# Fitting a nanobody to the aromatic face of RsfS

A tryptophan on a β-strand marks this site on RsfS, the ribosomal silencing factor from Bacteroidales. Nearby, a helix presents a phenylalanine and two tyrosines, and loops add both polar and nonpolar side chains.

Target sequence: MDIAKKELETIAMAMLDKRAKNVISLDLRKIGTAIADYFVICNADSTTNVAAICDNIEKEMEEKCGRSVVRMQGKENAFWVIMDYADIVIHIFQTQYREFYRLEDLWADAVKTDYKDDEPDGE

Starting nanobody: QLQLVESGGGLVQAGGSMRLSCAASGSISGAIMGWHRQAPGKQRELVAAIYGDIIDYDDSVKGRFTISRDNTKNTVYLQMNSLKVEDTAVYYCARLRLRRYRLDEYWGQGTQVTVSS

Modelled complex:
Amino acid sequence: MDIAKKELETIAMAMLDKRAKNVISLDLRKIGTAIADYFVICNADSTTNVAAICDNIEKEMEEKCGRSVVRMQGKENAFWVIMDYADIVIHIFQTQYREFYRLEDLWADAVKTDYKDDEPDGE
Amino acid sequence: QLQLVESGGGLVQAGGSMRLSCAASGSISGAIMGWHRQAPGKQRELVAAIYGDIIDYDDSVKGRFTISRDNTKNTVYLQMNSLKVEDTAVYYCARLRLRRYRLDEYWGQGTQVTVSS
């Protein structure tokens, strides 16, 4: 398994375990101006749940992938949290903030993967 | 360092109106500008936000509150009509801008709005 694919799936499952909504990843590697290899993006309706998703991602990335976050921003207020793992940048939004940025639209040329609890892909 | 100063709060009777202002010490162009509120013992919540031409409101204030901005004065406004006692809170102005993958997040000190019945 690709190490990045394992890490992306670890992040996505950690999000889904805390009932994150609209969980996607964007593969940015073929975009010449991209500053990271991947984005992983989700939202939640409360700032409490945004913070819980962030905590679960930290836990799962340490336990399953042996990685610690390089830099984290926005967790104090939890309307928009950025978790920077260098090659992977995670965006966790309170739902109303996600609608303003629509990051997948800004990176429309990226390869997008949707993650859902009830429909495992590739089966 | 960018500063945000809220003004316009105070005491108002239920059903009344009030206008909040948020003056920024620098440009607000290209950022999400938002009004948030925090009632005693509760978590801070988003009330309204504006980004370019896109505006969104919390459901509890739709039709009653209007956010607007004046980029030449670096100021954001919140017009609050038909005020209810449950609108009582400290109101905070926020500026959030994504620069590459870094979040520039600034908050004002807040202005008290008290709605009496």

Nothing here has been tested at the bench: all structures and all effects on binding are a model's predictions. Each mutant is made from the best design so far and compared with it. Mutations are always in the binder, and residues are numbered sequentially along each chain, not by an antibody scheme.

## CDR3 and the edges of the site

The binder's Leu103, in CDR3, rests on the target's Trp80 and Ile82 and makes a backbone hydrogen bond to its Gln73. Asp58, in CDR2, grazes the target's Gln96. What do Asp58Thr and Leu103Lys do together?

Prediction: The mutant ranks lower, and the model cannot place it reliably. A charge on that nonpolar patch is a plausible cause, but the effects of the two mutations cannot be separated.

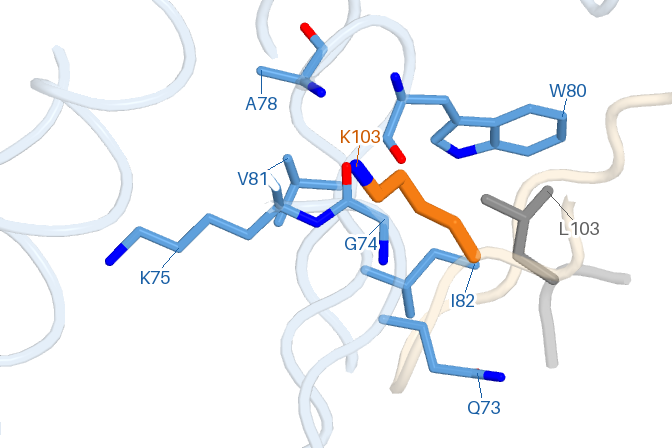
Leu103Lys, laid onto the earlier pose near target Gln73, Trp80 and Ile82, with the old side chain gray, the new one orange and the target's residues blue. Only one of the repeated predictions is pictured each time, with dashes for its possible hydrogen bonds; the text counts only contacts that most of the models share.

Arg97, in CDR3, only brushes the target's Tyr101. How does Arg97Ile fare?

Prediction: It ranks lower, with no dependable docked structure. So faint a contact does not explain the loss.

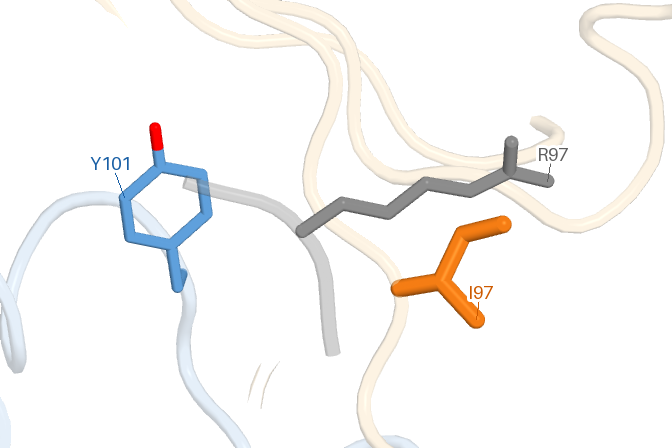
Arg97Ile beside target Tyr101.

Glu105, in CDR3, hydrogen-bonds to Asn77 in a target loop. What happens with Glu105Ser?

Prediction: The ranking falls and the binder's placement becomes uncertain. Serine may be too short to reach the asparagine. The starting nanobody remains the best design so far.

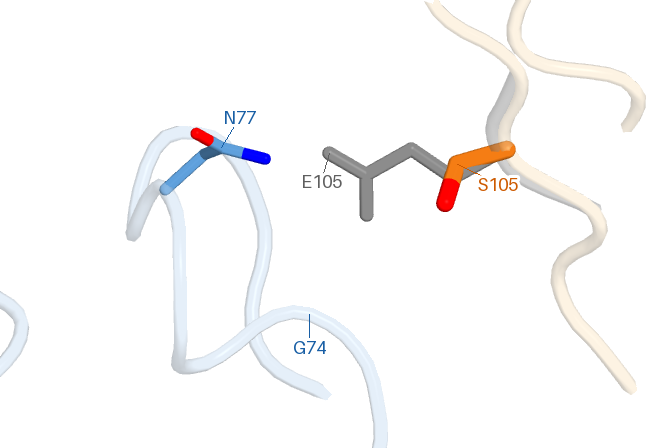
Glu105Ser, laid onto the earlier pose, with target Gly74 and Asn77.

## Where the aromatic helix meets the strands

Ile54, in CDR2, lies against Phe100 on the target's helix. What follows from Ile54Arg?

Prediction: This mutant ranks far higher and becomes the best design so far. Arginine still touches Phe100 and adds hydrogen bonds to the backbone of the target's Phe100 and Tyr101. Its positive tip probably suits the free carbonyls at the helix end. The gain comes despite the like charge of the target's Arg102 nearby, and despite losses in CDR3, where Leu98 gives up a backbone hydrogen bond to target Tyr101 and Arg100 leaves target Ile35.

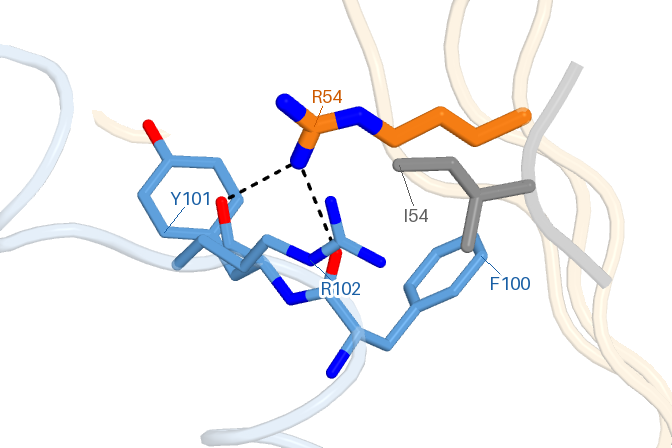
Ile54Arg with target Phe100, Tyr101 and Arg102.

The binder's Leu98 now touches the target's Trp80 and Tyr101. How does Leu98Tyr compare?

Prediction: It ranks higher and is carried forward. Tyrosine keeps those partners and also reaches the target's Ile82, His91 and Leu103, although the binder's Tyr101 loses touch with target Val89. The larger ring probably fills the space between strands and helix more completely.

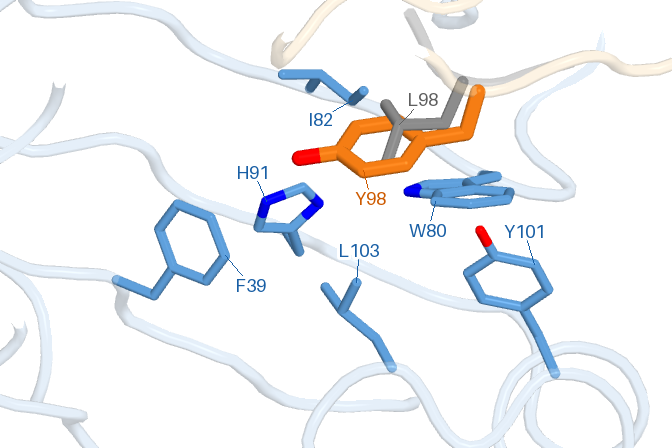
Leu98Tyr among target Trp80, Ile82, His91, Tyr101 and Leu103.

Ile32, in CDR1, sits against the target's Phe100 and Tyr101. What is the effect of Ile32Gln?

Prediction: The mutant ranks far lower. Glutamine retains only Phe100, and the binder's Leu96 comes away from target Trp80, though its Tyr101 regains target Val89. A polar amide is probably a poor substitute for branched hydrocarbon against these rings.

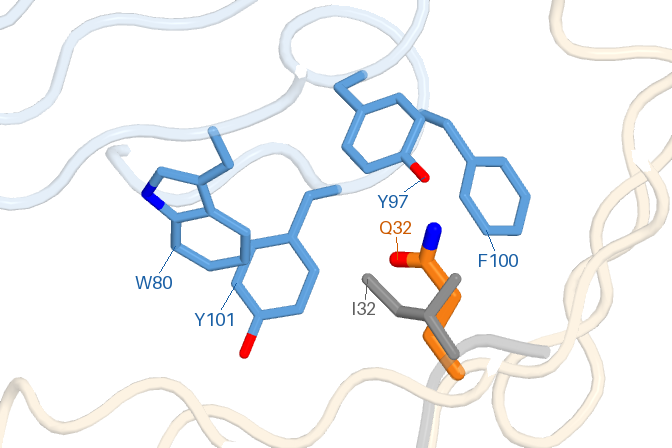
Ile32Gln with target Trp80, Tyr97, Phe100 and Tyr101.

## The CDR3 tip and the helix end

The binder's Tyr101, in CDR3, hydrogen-bonds to the backbone of target Ile35 and leans on target Ile35, Ala36 and Phe39. What does Tyr101Trp do?

Prediction: Tryptophan ranks lower. Only the packing against Ile35 survives, which suggests that the bulkier ring cannot settle in toward Phe39.

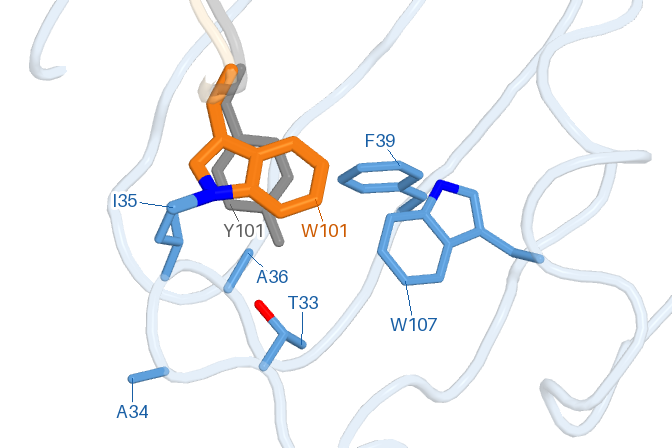
Tyr101Trp near target Ile35, Ala36 and Phe39.

The binder's Tyr98 spans the target's Trp80, Ile82, His91, Tyr101 and Leu103, while its Arg102 lies against the similarly charged target Arg71. How do Tyr98Leu and Arg102Thr fare as a pair?

Prediction: Together they rank lower. Threonine hydrogen-bonds to Arg71, and the binder's Tyr101 gains a backbone hydrogen bond to that arginine and a contact with target Val89. Leucine, however, reaches only the target's Trp80 and Tyr101. The earlier comparison at position 98 points to lost packing as the cause, while the threonine's own effect remains unknown.

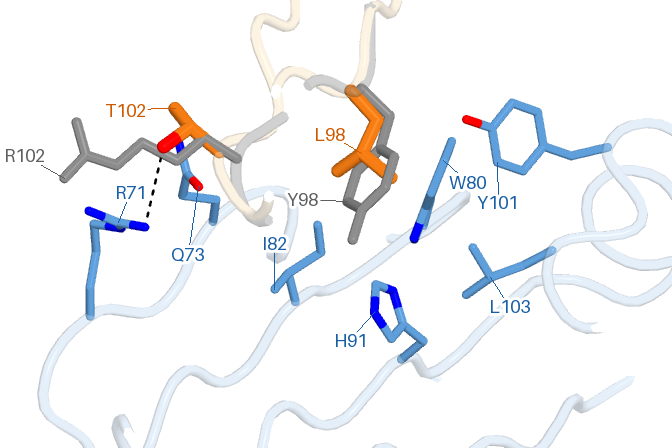
Tyr98Leu and Arg102Thr with target Arg71, Trp80, Ile82, His91 and Tyr101.

In the best design so far, the binder's Arg54 hydrogen-bonds to the backbone of target Phe100 and touches both that residue and target Arg102. Where does Arg54Tyr land?

Prediction: It ranks far lower. The ring contacts the target's Glu99, Phe100 and Arg102, but the hydrogen bond is gone. Isoleucine also lacks that bond, so reaching the backbone appears to matter more here than packing alone.

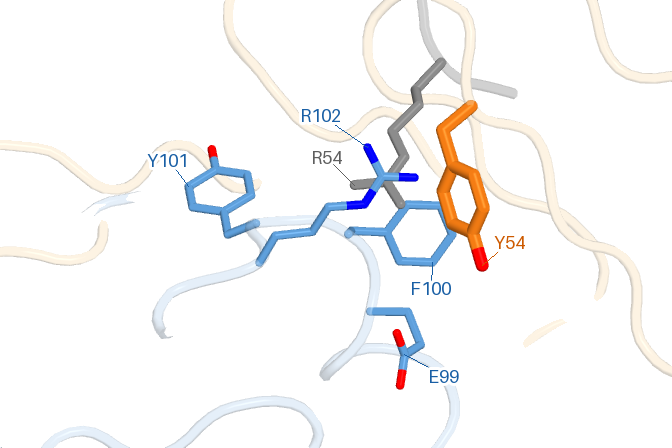
Arg54Tyr beside target Glu99, Phe100, Tyr101 and Arg102.

Back in CDR3, Tyr101 still holds the backbone of target Ile35 and covers target Ile35, Ala36 and Phe39. What about Tyr101Pro?

Prediction: Proline ranks lower. Of those contacts it keeps just the packing on Ile35, while the binder's Arg100 picks up the target's Trp107. As with tryptophan, losing Phe39 may contribute, and proline could also constrain the loop.

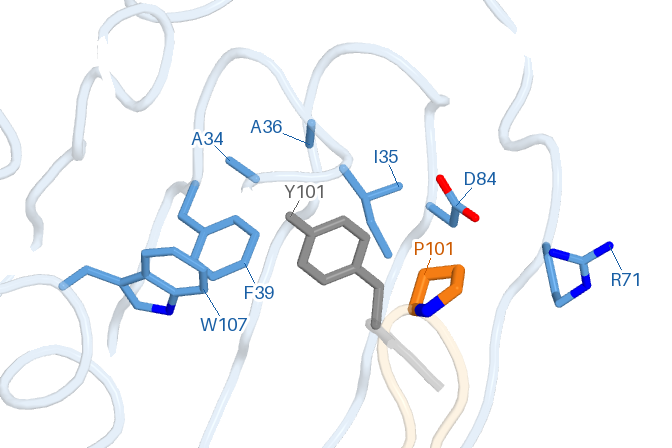
Tyr101Pro with target Ile35, Ala36, Phe39 and Trp107.

## CDR2 around the target's Phe100

Ile55, in CDR2, makes only glancing contact with the target's Phe100. Does Ile55Thr change the ranking?

Prediction: Yes, the mutant ranks lower. Threonine makes the same marginal contact, so the interface offers no clear explanation.

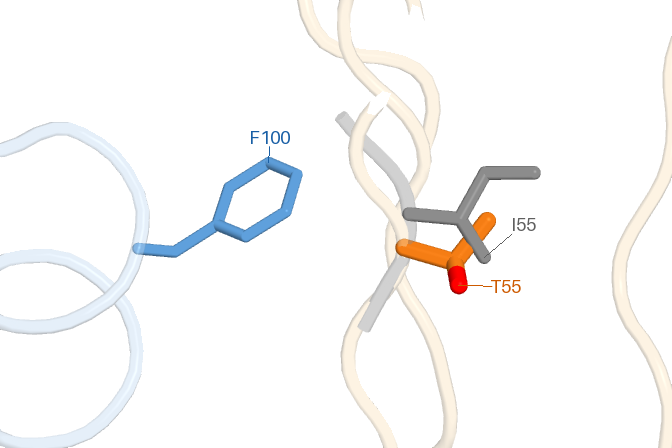
Ile55Thr near target Phe100.

Its neighbour in the binder, Asp56, lies directly against target Phe100. What comes of Asp56Phe?

Prediction: The mutant ranks higher and is now the best design so far. Phenylalanine touches the target's Gln96 as well as Phe100, and an aromatic ring is probably a better partner for Phe100 than a carboxylate is. Elsewhere, the binder's Leu46 loses target Gln96 and its Tyr101 loses target Ala36.

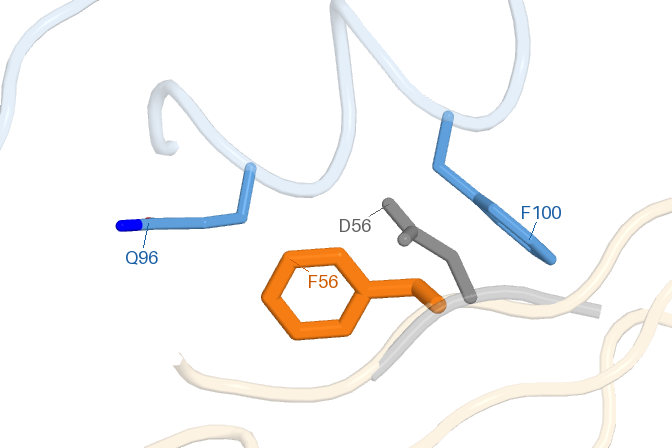
Asp56Phe with target Gln96 and Phe100.

Tyr51, in CDR2, rests on the target's Phe100 and Tyr101. What happens when Tyr51Phe removes its hydroxyl?

Prediction: The ranking is about level, and tyrosine stays. Phenylalanine keeps the same partners, and the binder's Tyr101 regains target Ala36. The hydroxyl seems to contribute little.

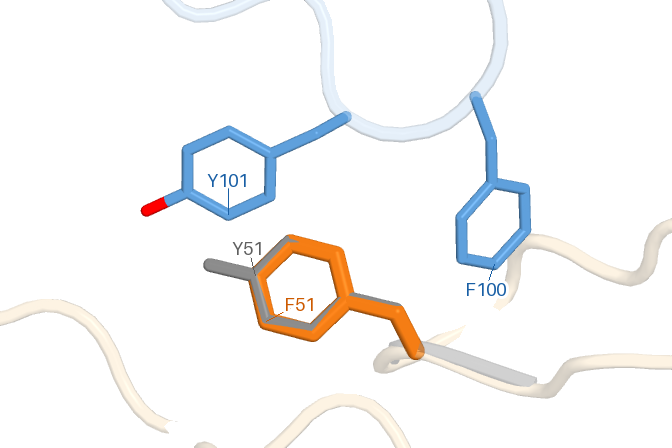
Tyr51Phe against target Phe100 and Tyr101.

The binder's Ile55 still only skims target Phe100. How does a larger side chain, Ile55Tyr, compare?

Prediction: It ranks about the same and is not kept. For all its size, tyrosine engages Phe100 no more closely.

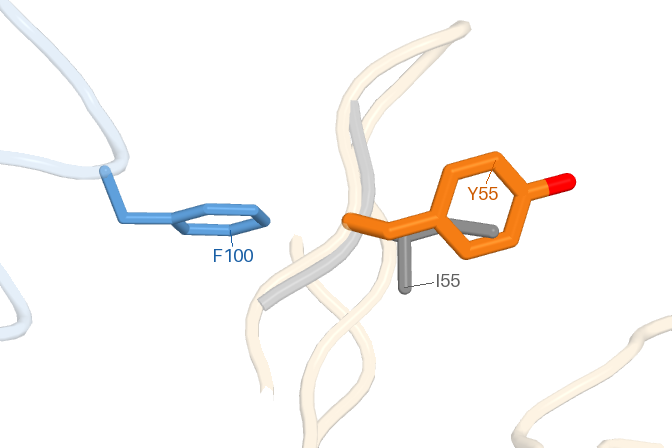
Ile55Tyr near target Phe100.

## CDR2 and CDR3 across the site

The binder's Tyr51 contacts target Phe100 and Tyr101. Its own Tyr101 touches target Ile35 and Phe39 and hydrogen-bonds to the Ile35 backbone. What do Tyr51Met and Tyr101Val do in combination?

Prediction: The pair ranks higher, and both mutations are carried forward. Methionine keeps the same aromatic partners. Valine gives up the hydrogen bond but holds Ile35 and Phe39 and adds target Val89. A compact branched side chain may suit that nonpolar cluster, and flexible methionine may adapt well to the helix, but neither mutation can be credited alone.

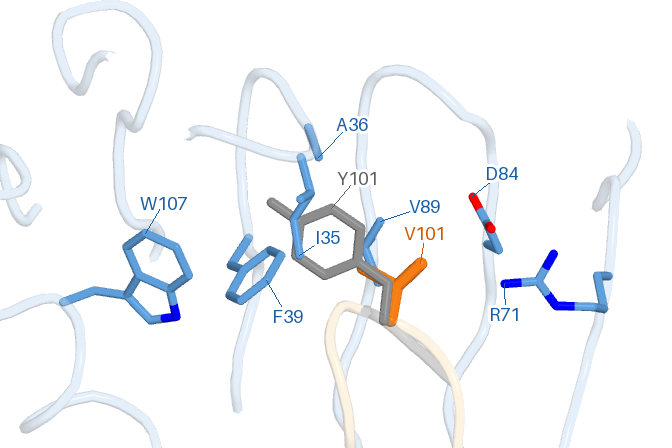
Tyr101Val among target Ile35, Phe39 and Val89.

With those in place, the binder's Ile55 remains at the fringe of target Phe100. What is the effect of trimming it with Ile55Val?

Prediction: The ranking hardly moves, so isoleucine stays. Valine grazes Phe100 in the same way. The binder's Arg54 loses its hydrogen bond to the backbone of target Tyr101, at no evident cost.

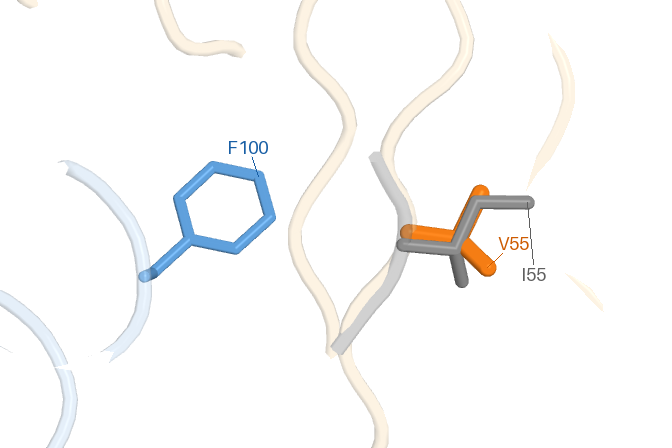
Ile55Val near target Phe100.

Asp58, in CDR2, now hydrogen-bonds to the target's Gln96. How does Asp58Tyr fare?

Prediction: It is roughly tied with the best design so far and is not adopted. Tyrosine makes no lasting contact with the target, suggesting that this peripheral hydrogen bond adds little.

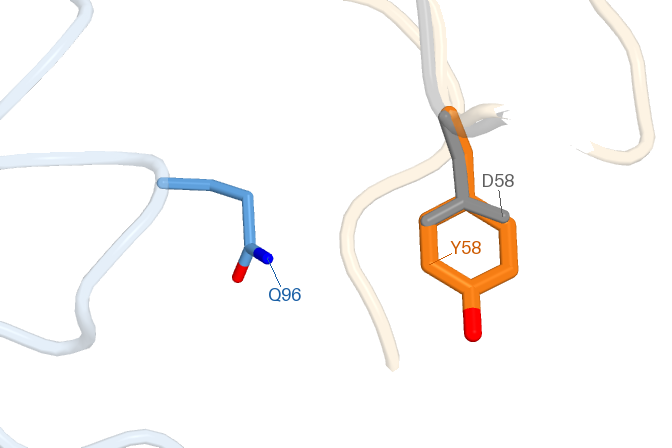
Asp58Tyr with target Gln96.

## The whole interface

The best design overall carries Tyr51Met, Ile54Arg, Asp56Phe, Leu98Tyr and Tyr101Val. It ranks far higher than the starting nanobody, and its interface is predicted with confidence.

Its sequence: QLQLVESGGGLVQAGGSMRLSCAASGSISGAIMGWHRQAPGKQRELVAAIMGDRIFYDDSVKGRFTISRDNTKNTVYLQMNSLKVEDTAVYYCARLRYRRVRLDEYWGQGTQVTVSS

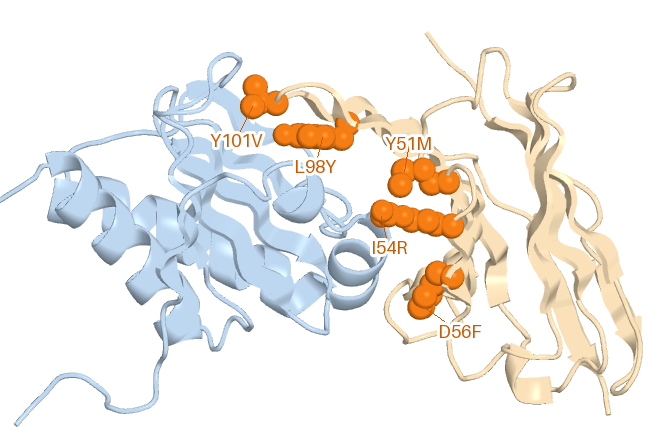
The whole complex, with the target pale blue, the binder pale orange and the side chains that differ from the start as orange spheres.

The predictions favor a binder that surrounds the target's Phe100 and Tyr101 with nonpolar side chains: isoleucine at binder position 32, methionine or an aromatic ring at 51, and phenylalanine at 56. At 54 they strongly favor arginine, which can donate hydrogen bonds to the backbone at the helix end.

Over the strands, they favor tyrosine at binder position 98, bridging the target's Trp80, Ile82 and His91 to the helix. Position 101 appears to need a side chain that reaches both target Ile35 and Phe39, as tyrosine and valine do. The best design also retains Leu103 against target Trp80, Glu105 bonded to target Asn77, and its own Arg97, whose role is unexplained.

The predictions argue against glutamine at binder position 32, tyrosine at 54, the smaller leucine at 98, tryptophan or proline at 101, and serine at 105. Lysine at 103 is suspect, though it appears only in a double mutant. The substitutions tried at 55 and 58 offer no predicted gain, and threonine at 55 is best avoided.